Reading a nanobody interface on a FliL family protein, one edit at a time

The target is a flagellar basal body-associated FliL family protein from Piscirickettsia, possibly one domain of it: MKKVELKESLGYLEFDPPFTLRFLDASGRYQLLRLDFALAFQPKADYPKLLSKMPEMRHEVLSAIHNFTSNELATTSGRQKLKGELLAKMRKITKPVLKGQGQIKFVLITFMVMQ

The binder is a nanobody, numbered straight along its chain, and it began as: QVQLVESGGGLVQAGGSLRLSCAASGRTDYIQHMGWFRQAPGKEREIVGAIRLSDGSTYYADSVRGRVTISRDYAQNTVYLQMNSLKPEDTAVYYCAASTALGLPLPYFPHFIRYWGQGTQVTVSS

Predicted complex (target, then binder):
């Protein structure tokens, strides 16, 4: 049984466009942050169901990012916390359309840049 | 803007060895992982292996395990693929690839490629 490849594969949903936010640092200067996110989910066929929730998901991602400072997001622990919070929120938002047959597996920051 | 340039491809006899290089240039500070794919004629592109640049940990596909090694020259933003005991079925175009994904488990590298190289041909004669 060691290596049985499941028929269903992971689907990937990218948040497009990326999130661009401005943060006010301690010196009063704005910093620009760009974040690209993706969701990994299963089964891949659930893509249209997840896409139907994109507006709500985008709102929650934006809201969650605003609870973090740029310094926190520059650290591994801060990014892990954000990803964990987003995973929980994305699962909650999508549970009604996935109906217990599908699941978001993880959230990934696919690109990050600060100015 | 990241460019990946492969080199070191060519013709080699079965049982031989070859080392491919991939030089990254541009905004390379965003790159978190690099790796190698290959595509034989008439086949789909497949992962060969990957390396996490932060700690040097590696992942290899079962088809090449034990015969290839991926390494990094930390000073030159260059990743290498050393291939040994080459077989005719290793004949393919080999592509360098890079990911900017943060905290990505290496087995998922093939699904989050941001930059591709142009490819370099490796031909193994019998």
């Amino acid at each position: 049984m060691k290596k049985v490849e499941l028929k269903e594969s992971l689907g990937y949903l990218e948040f497009d466009p990326p999130f661009t936010l401005r943060f006010l640092d301690a010196s009063g200067r704005y910093q620009l942050l760009r974040l690209d996110f993706a969701l990994a989910f299963q089964p891949k066929a659930d893509y249209p169901k997840l896409l139907s929730k994109m507006p709500e998901m985008r709102h929650e991602v934006l809201s969650a990012i605003h609870n973090f400072t740029s310094n926190e997001l520059a650290t591994t622990s801060g990014r892990q916390k954000l990803k964990g919070e987003l995973l929980a929120k994305m699962r909650k938002i999508t549970k009604p359309v996935l109906k217990g047959q599908g699941q978001i597996k993880f959230v990934l920051i696919t690109f990050m840049v600060m100015q | 803007q990241v460019q990946l340039v492969e080199s070191g491809g060519g013709l080699v006899q079965a049982g031989g060895s070859l080392r491919l290089s991939c030089a990254a240039s541009g905004r390379t500070d965003y790159i978190q992982h690099m790796g190698w794919f290959r595509q034989a004629p008439g086949k789909e592109r497949e992962i060969v292996g990957a390396i996490r640049l932060s700690d040097g940990s590696t992942y290899y596909a079962d088809s090449v395990r034990g015969r290839v090694t991926i390494s990094r020259d930390y000073a030159q933003n260059t990743v290498y693929l050393q291939m040994n005991s080459l077989k005719p079925e290793d004949t393919a175009v080999y592509y360098c690839a890079a990911s900017t994904a943060l905290g990505l488990p290496l087995p998922y590298f093939p699904h989050f490629i941001r930059y591709w190289g142009q490819g370099t041909q490796v031909t193994v004669s019998s």

The site centers on a target strand running from K105 to V113, rich in greasy side chains such as F106, L108, I109, F111 and M112. Beside it lie Y12, R34 and D36 on neighboring strands, L10 in a loop, and a helix that presents R79 and K83, both positively charged. The nanobody covers this surface mostly with its long third loop, CDR3, while Y30 in CDR1 rests on F111 and V113. The structures and the rankings here are all computed; nobody has measured whether any of these designs binds.

1. The first variant changed Y to N at position 108, in CDR3. It was expected to be a weaker binder, so the starting design remained the current lead. Y108 had lain against the target's L10 and F106. N108 had no reliably predicted placement. A likely reason is that asparagine is smaller and more polar, with no ring to offer two greasy neighbors.

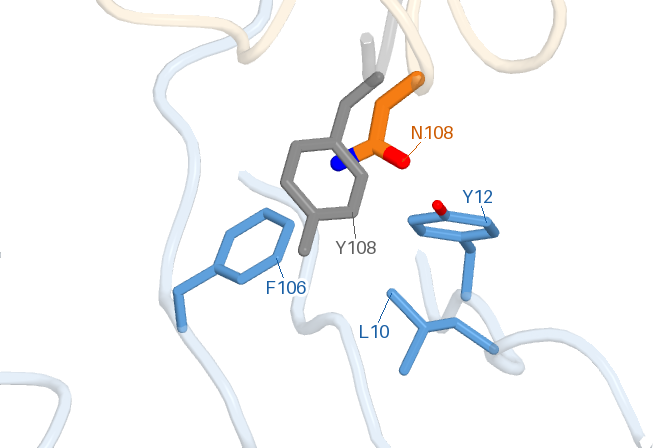
Y to N at position 108, with the old side chain in gray, the new one in orange and the target's L10, Y12 and F106 in blue. Only one of the repeated predictions is pictured each time, with dashes for its possible hydrogen bonds; the text follows the consensus of the predictions, so the two can differ.

2. Next came Y to V at position 30 in CDR1 together with L to A at position 102 in CDR3. The pair was strongly disfavored by the calculation and was dropped. Y30 had covered F111 and V113; L102 had sat against R79, I109 and M112, while its backbone hydrogen-bonded to K83 and to the backbone of I109. Both edits removed bulk, which probably cost greasy contact, but the two losses cannot be separated.

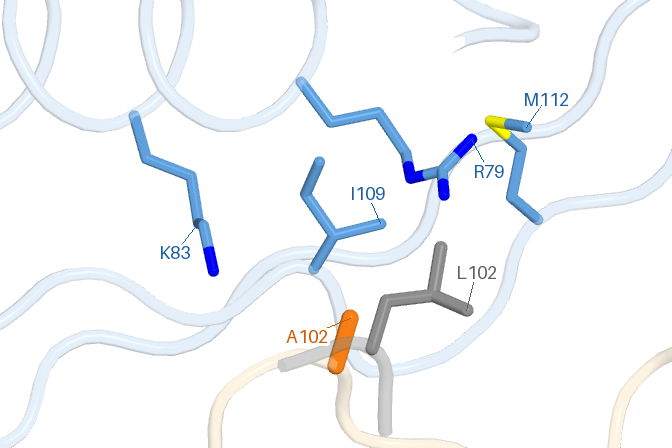
L to A at position 102, near the target's R79, K83, I109 and M112.

3. This variant combined L to I at position 102 with Y to F at position 108. It was expected to be a much weaker binder, and the current lead stood. Neither new side chain could be placed with confidence. Both edits kept the side chains greasy and close to their old size, so the contacts do not explain so large a drop, nor which edit mattered more.

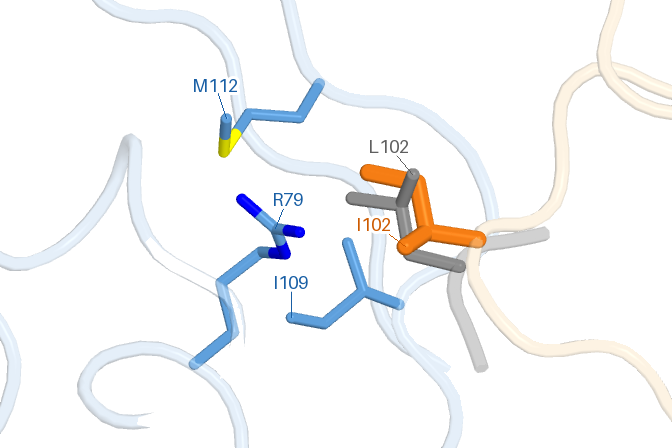
L to I at position 102, near the target's R79, I109 and M112.

4. A to V at position 101 was tried with L to K at position 102. The calculation disfavored the pair strongly, and it was not kept. A101 had touched L108, and L102 had its place among R79, I109 and M112. Lysine probably suits that place poorly, since it brings a positive charge close to R79 and K83; the share owed to V101 is unknown.

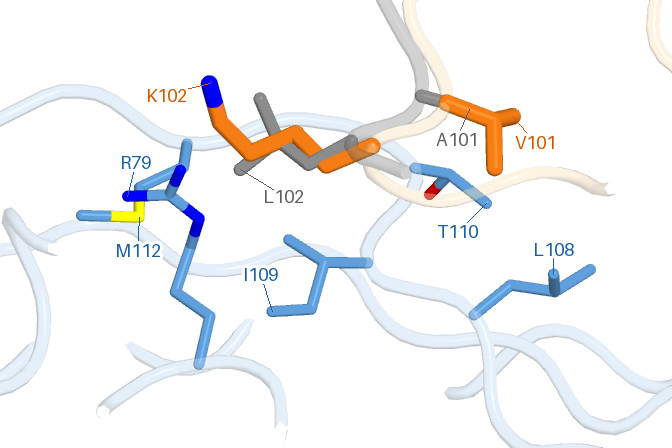
L to K at position 102 and A to V at position 101, near the target's R79, L108, I109, T110 and M112.

5. L to Y at position 102 was made alone. This variant was favored by the calculation and became the current lead. Y102 kept every contact L102 had made: R79, I109 and M112 through the side chain, K83 and I109 through the backbone. The list of contacts therefore does not show the gain; a larger, aromatic side chain may simply cover more of the same surface.

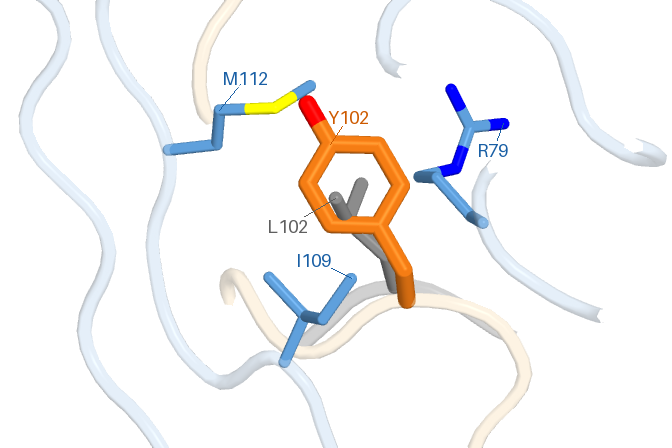
L to Y at position 102, near the target's R79, I109 and M112.

6. H to Y at position 111, also in CDR3, was expected to be a weaker binder, and the lead with Y102 was retained. In that lead H111 only grazed the target's Y12. Y111 turned to K7 instead, resting against it and hydrogen-bonding to its backbone. The new contact evidently did not pay in the prediction, and the contacts do not say why.

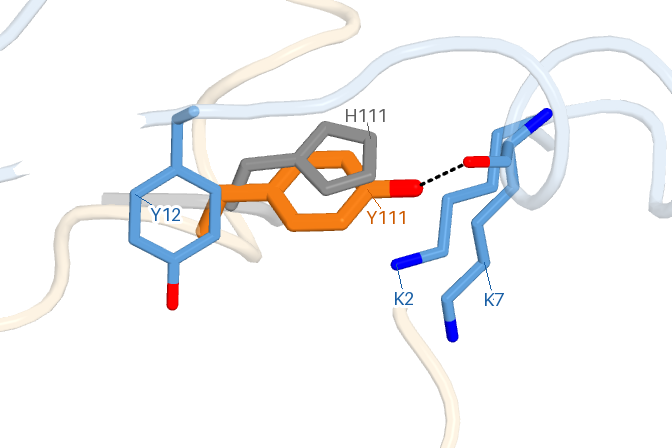
H to Y at position 111, near the target's K2, K7 and Y12.

7. I to T at position 31, in CDR1, was strongly disfavored by the calculation, leaving the current lead in place. I31 had no lasting contact with the target, and T31 was not placed reliably. Nothing at the interface accounts for the size of this fall. An effect on the nanobody's own loop is possible, but the contacts cannot show it.

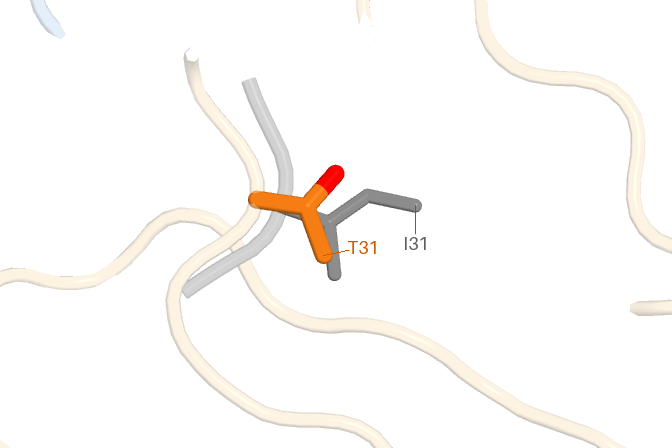
I to T at position 31, with no target residue close enough to draw.

8. T to D at position 100, in CDR3, was expected to be a much weaker binder and went no further. T100 had done two jobs: its side chain hydrogen-bonded to the backbone of T110, and it rested on F111. With D100 the predicted pose was too uncertain to read. Aspartate's negative charge is probably unwelcome beside the ring of F111.

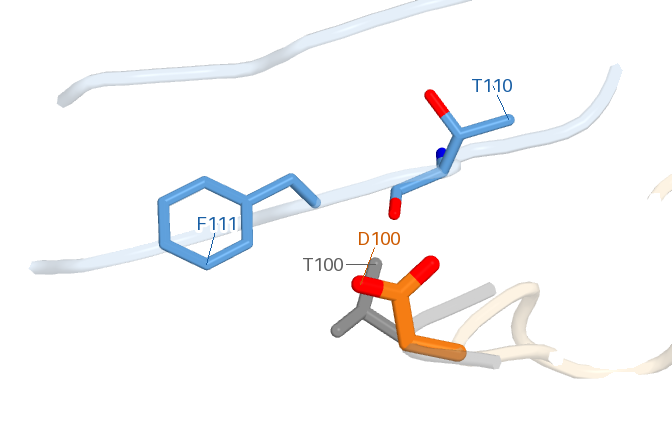
T to D at position 100, near the target's T110 and F111.

9. Position 100 changed again, T to L, along with L to Y at position 104. The double variant was disfavored by a wide margin, and the lead did not move. Leucine cannot form the side-chain hydrogen bond that T100 made to T110, which may be part of the cost. L104 had rested on L108, and the effect of Y104 cannot be told apart.

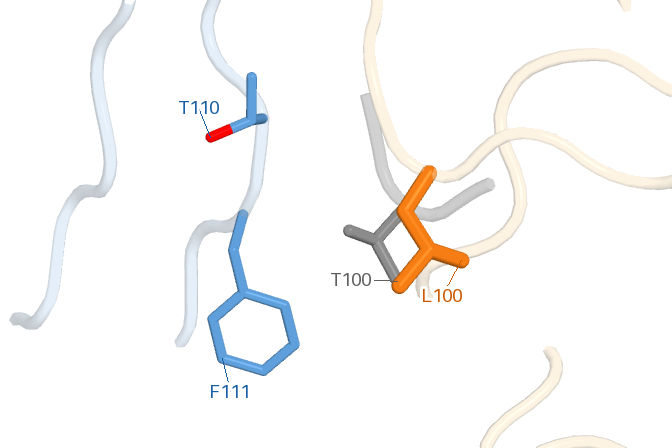
T to L at position 100, near the target's T110 and F111.

10. T to K at position 100 was paired with R to Y at position 114. This variant too was expected to be a much weaker binder and was set aside. R114 had formed a salt bridge with D36 and lain on F111, though close to the like-charged R34. Tyrosine has no charge to pair with D36, a plausible loss, but K100 changed at the same time.

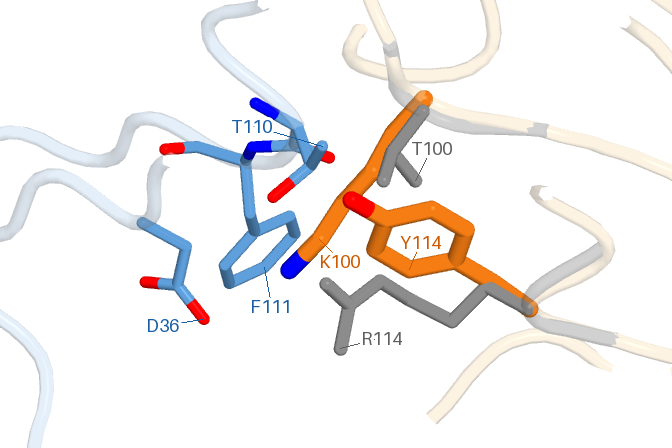
R to Y at position 114 and T to K at position 100, laid onto the earlier design's pose, near the target's D36, T110 and F111.

11. P to V at position 107 was disfavored by the calculation, and the current lead carried on. Neither residue held a steady contact with the target, so the interface offers no direct explanation. Proline is stiffer than valine, and the loop may depend on that stiffness.

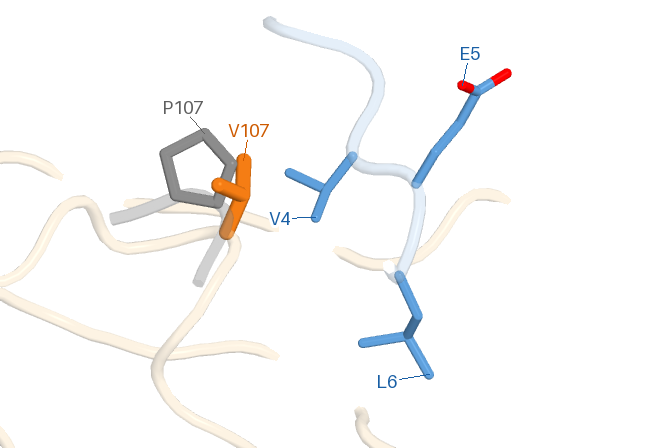
P to V at position 107, with the target's V4, E5 and L6 nearby.

12. Y to N at position 115, near the end of CDR3, was expected to be a much weaker binder, and it was not adopted. Y115 had only brushed F111, and N115 lost even that. So slight a contact seems too little to explain so large a drop.

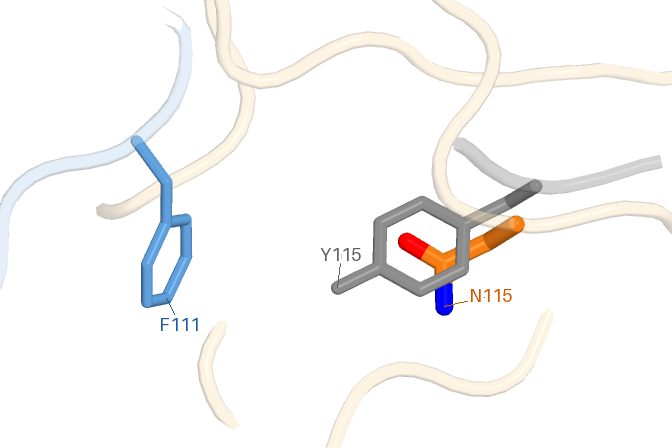
Y to N at position 115, near the target's F111.

13. A to W at position 101 came with Y to Q at position 102. The calculation disfavored the pair strongly, and the lead kept A101 and Y102. In that lead A101 sat against T110, and Y102 lay over R79, I109 and M112. Glutamine gives up the aromatic ring and tryptophan is far bulkier than alanine; either could have hurt, and the trial cannot say which did.

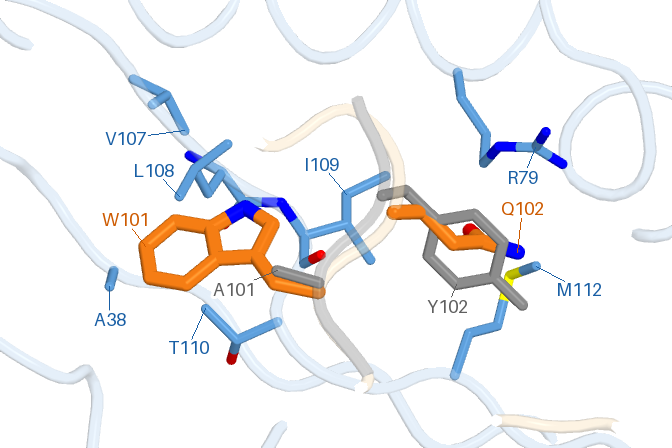
Y to Q at position 102 and A to W at position 101, laid onto the earlier design's pose, near the target's A38, R79, V107, L108, I109, T110 and M112.

14. G to D at position 103, in CDR3, was favored by the calculation by a large margin and became the current lead. G103 had only skimmed K83 and L108. D103 formed salt bridges with R79 and K83, and opposite charges are the likely source of the gain. It came even though Y102 lost its backbone hydrogen bond to K83 and R114 lost its salt bridge with D36. H111 now hydrogen-bonded to Y12.

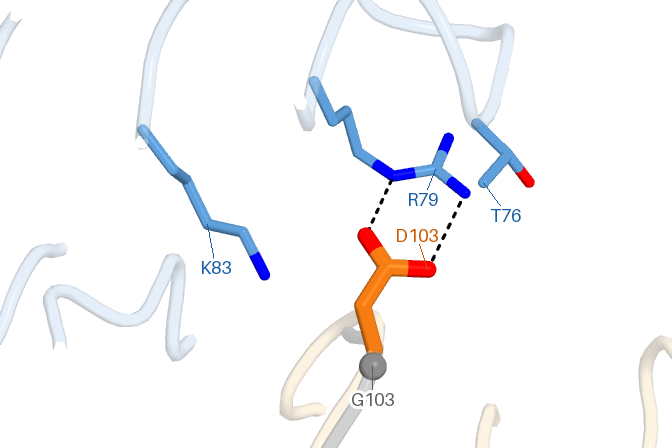
G to D at position 103, near the target's T76, R79 and K83.

15. Y to V at position 102 was combined with H to N at position 111. Against the lead carrying Y102 and D103, this variant was expected to be a weaker binder and was dropped. V102 still touched R79 and I109 but no longer M112, as might follow from its smaller size. N111 kept the contacts with Y12. R114 regained its salt bridge with D36, yet the ranking still fell.

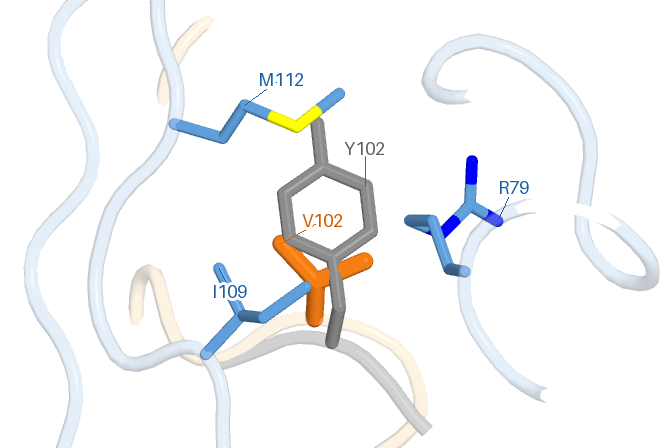
Y to V at position 102, near the target's R79, I109 and M112.

16. P to K at position 110 was made with H to Y at position 111. The pair was favored by the calculation and was carried forward. K110, like P110, had no steady target contact. Y111 rested on L10 and Y12 and hydrogen-bonded to the backbone of L10, while F112 gained contact with L10 and F106. The added aromatic surface probably helped, but the share owed to K110 is unknown.

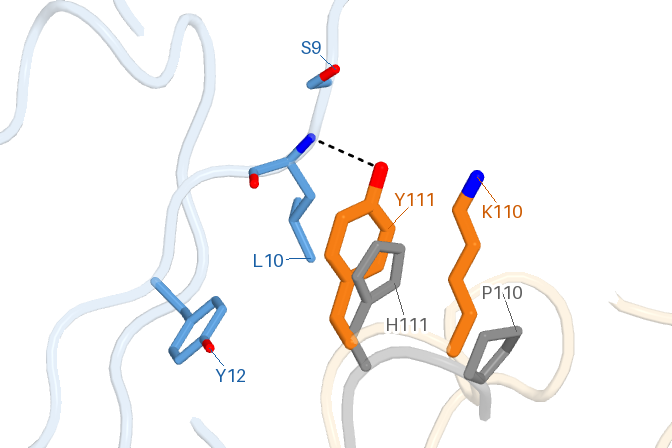
H to Y at position 111 and P to K at position 110, near the target's S9, L10 and Y12.

That last variant is the overall best, predicted to bind much more strongly than the starting design. It carries Y102, D103, K110 and Y111: QVQLVESGGGLVQAGGSLRLSCAASGRTDYIQHMGWFRQAPGKEREIVGAIRLSDGSTYYADSVRGRVTISRDYAQNTVYLQMNSLKPEDTAVYYCAASTAYDLPLPYFKYFIRYWGQGTQVTVSS

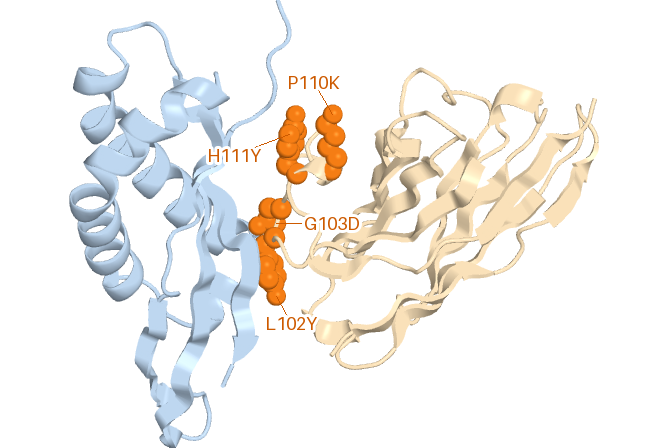
The whole final complex, with the target in pale blue, the binder in pale orange and the side chains that differ from the start as orange spheres.

What the predictions favor on this target is a CDR3 that lays greasy and aromatic side chains along the strand and places a negative charge by the helix. Position 102 carries the middle of the interface, over R79, I109 and M112. Tyrosine did best there; A, I, K, Q and V all appeared in variants that ranked lower, though always beside a second edit. Position 103 calls for an acid, facing the positive R79 and K83; in the final model D103 pairs with R79.

Position 100 seems to want a small, neutral, polar residue. T100 reaches the backbone of T110, and D alone fared badly, as did L and K in company. Position 108 favors an aromatic residue against L10 and F106: N was disfavored on its own, while F was tested only alongside I102. Position 111 depends on its surroundings, since tyrosine ranked lower alone in an earlier lead but higher with K110 once D103 was present.

It is also best to be wary of changing I31, P107 and Y115. They touch the target little or not at all, yet each single edit there was disfavored. The salt bridge between R114 and D36 looks helpful but not essential, because the best design does without it.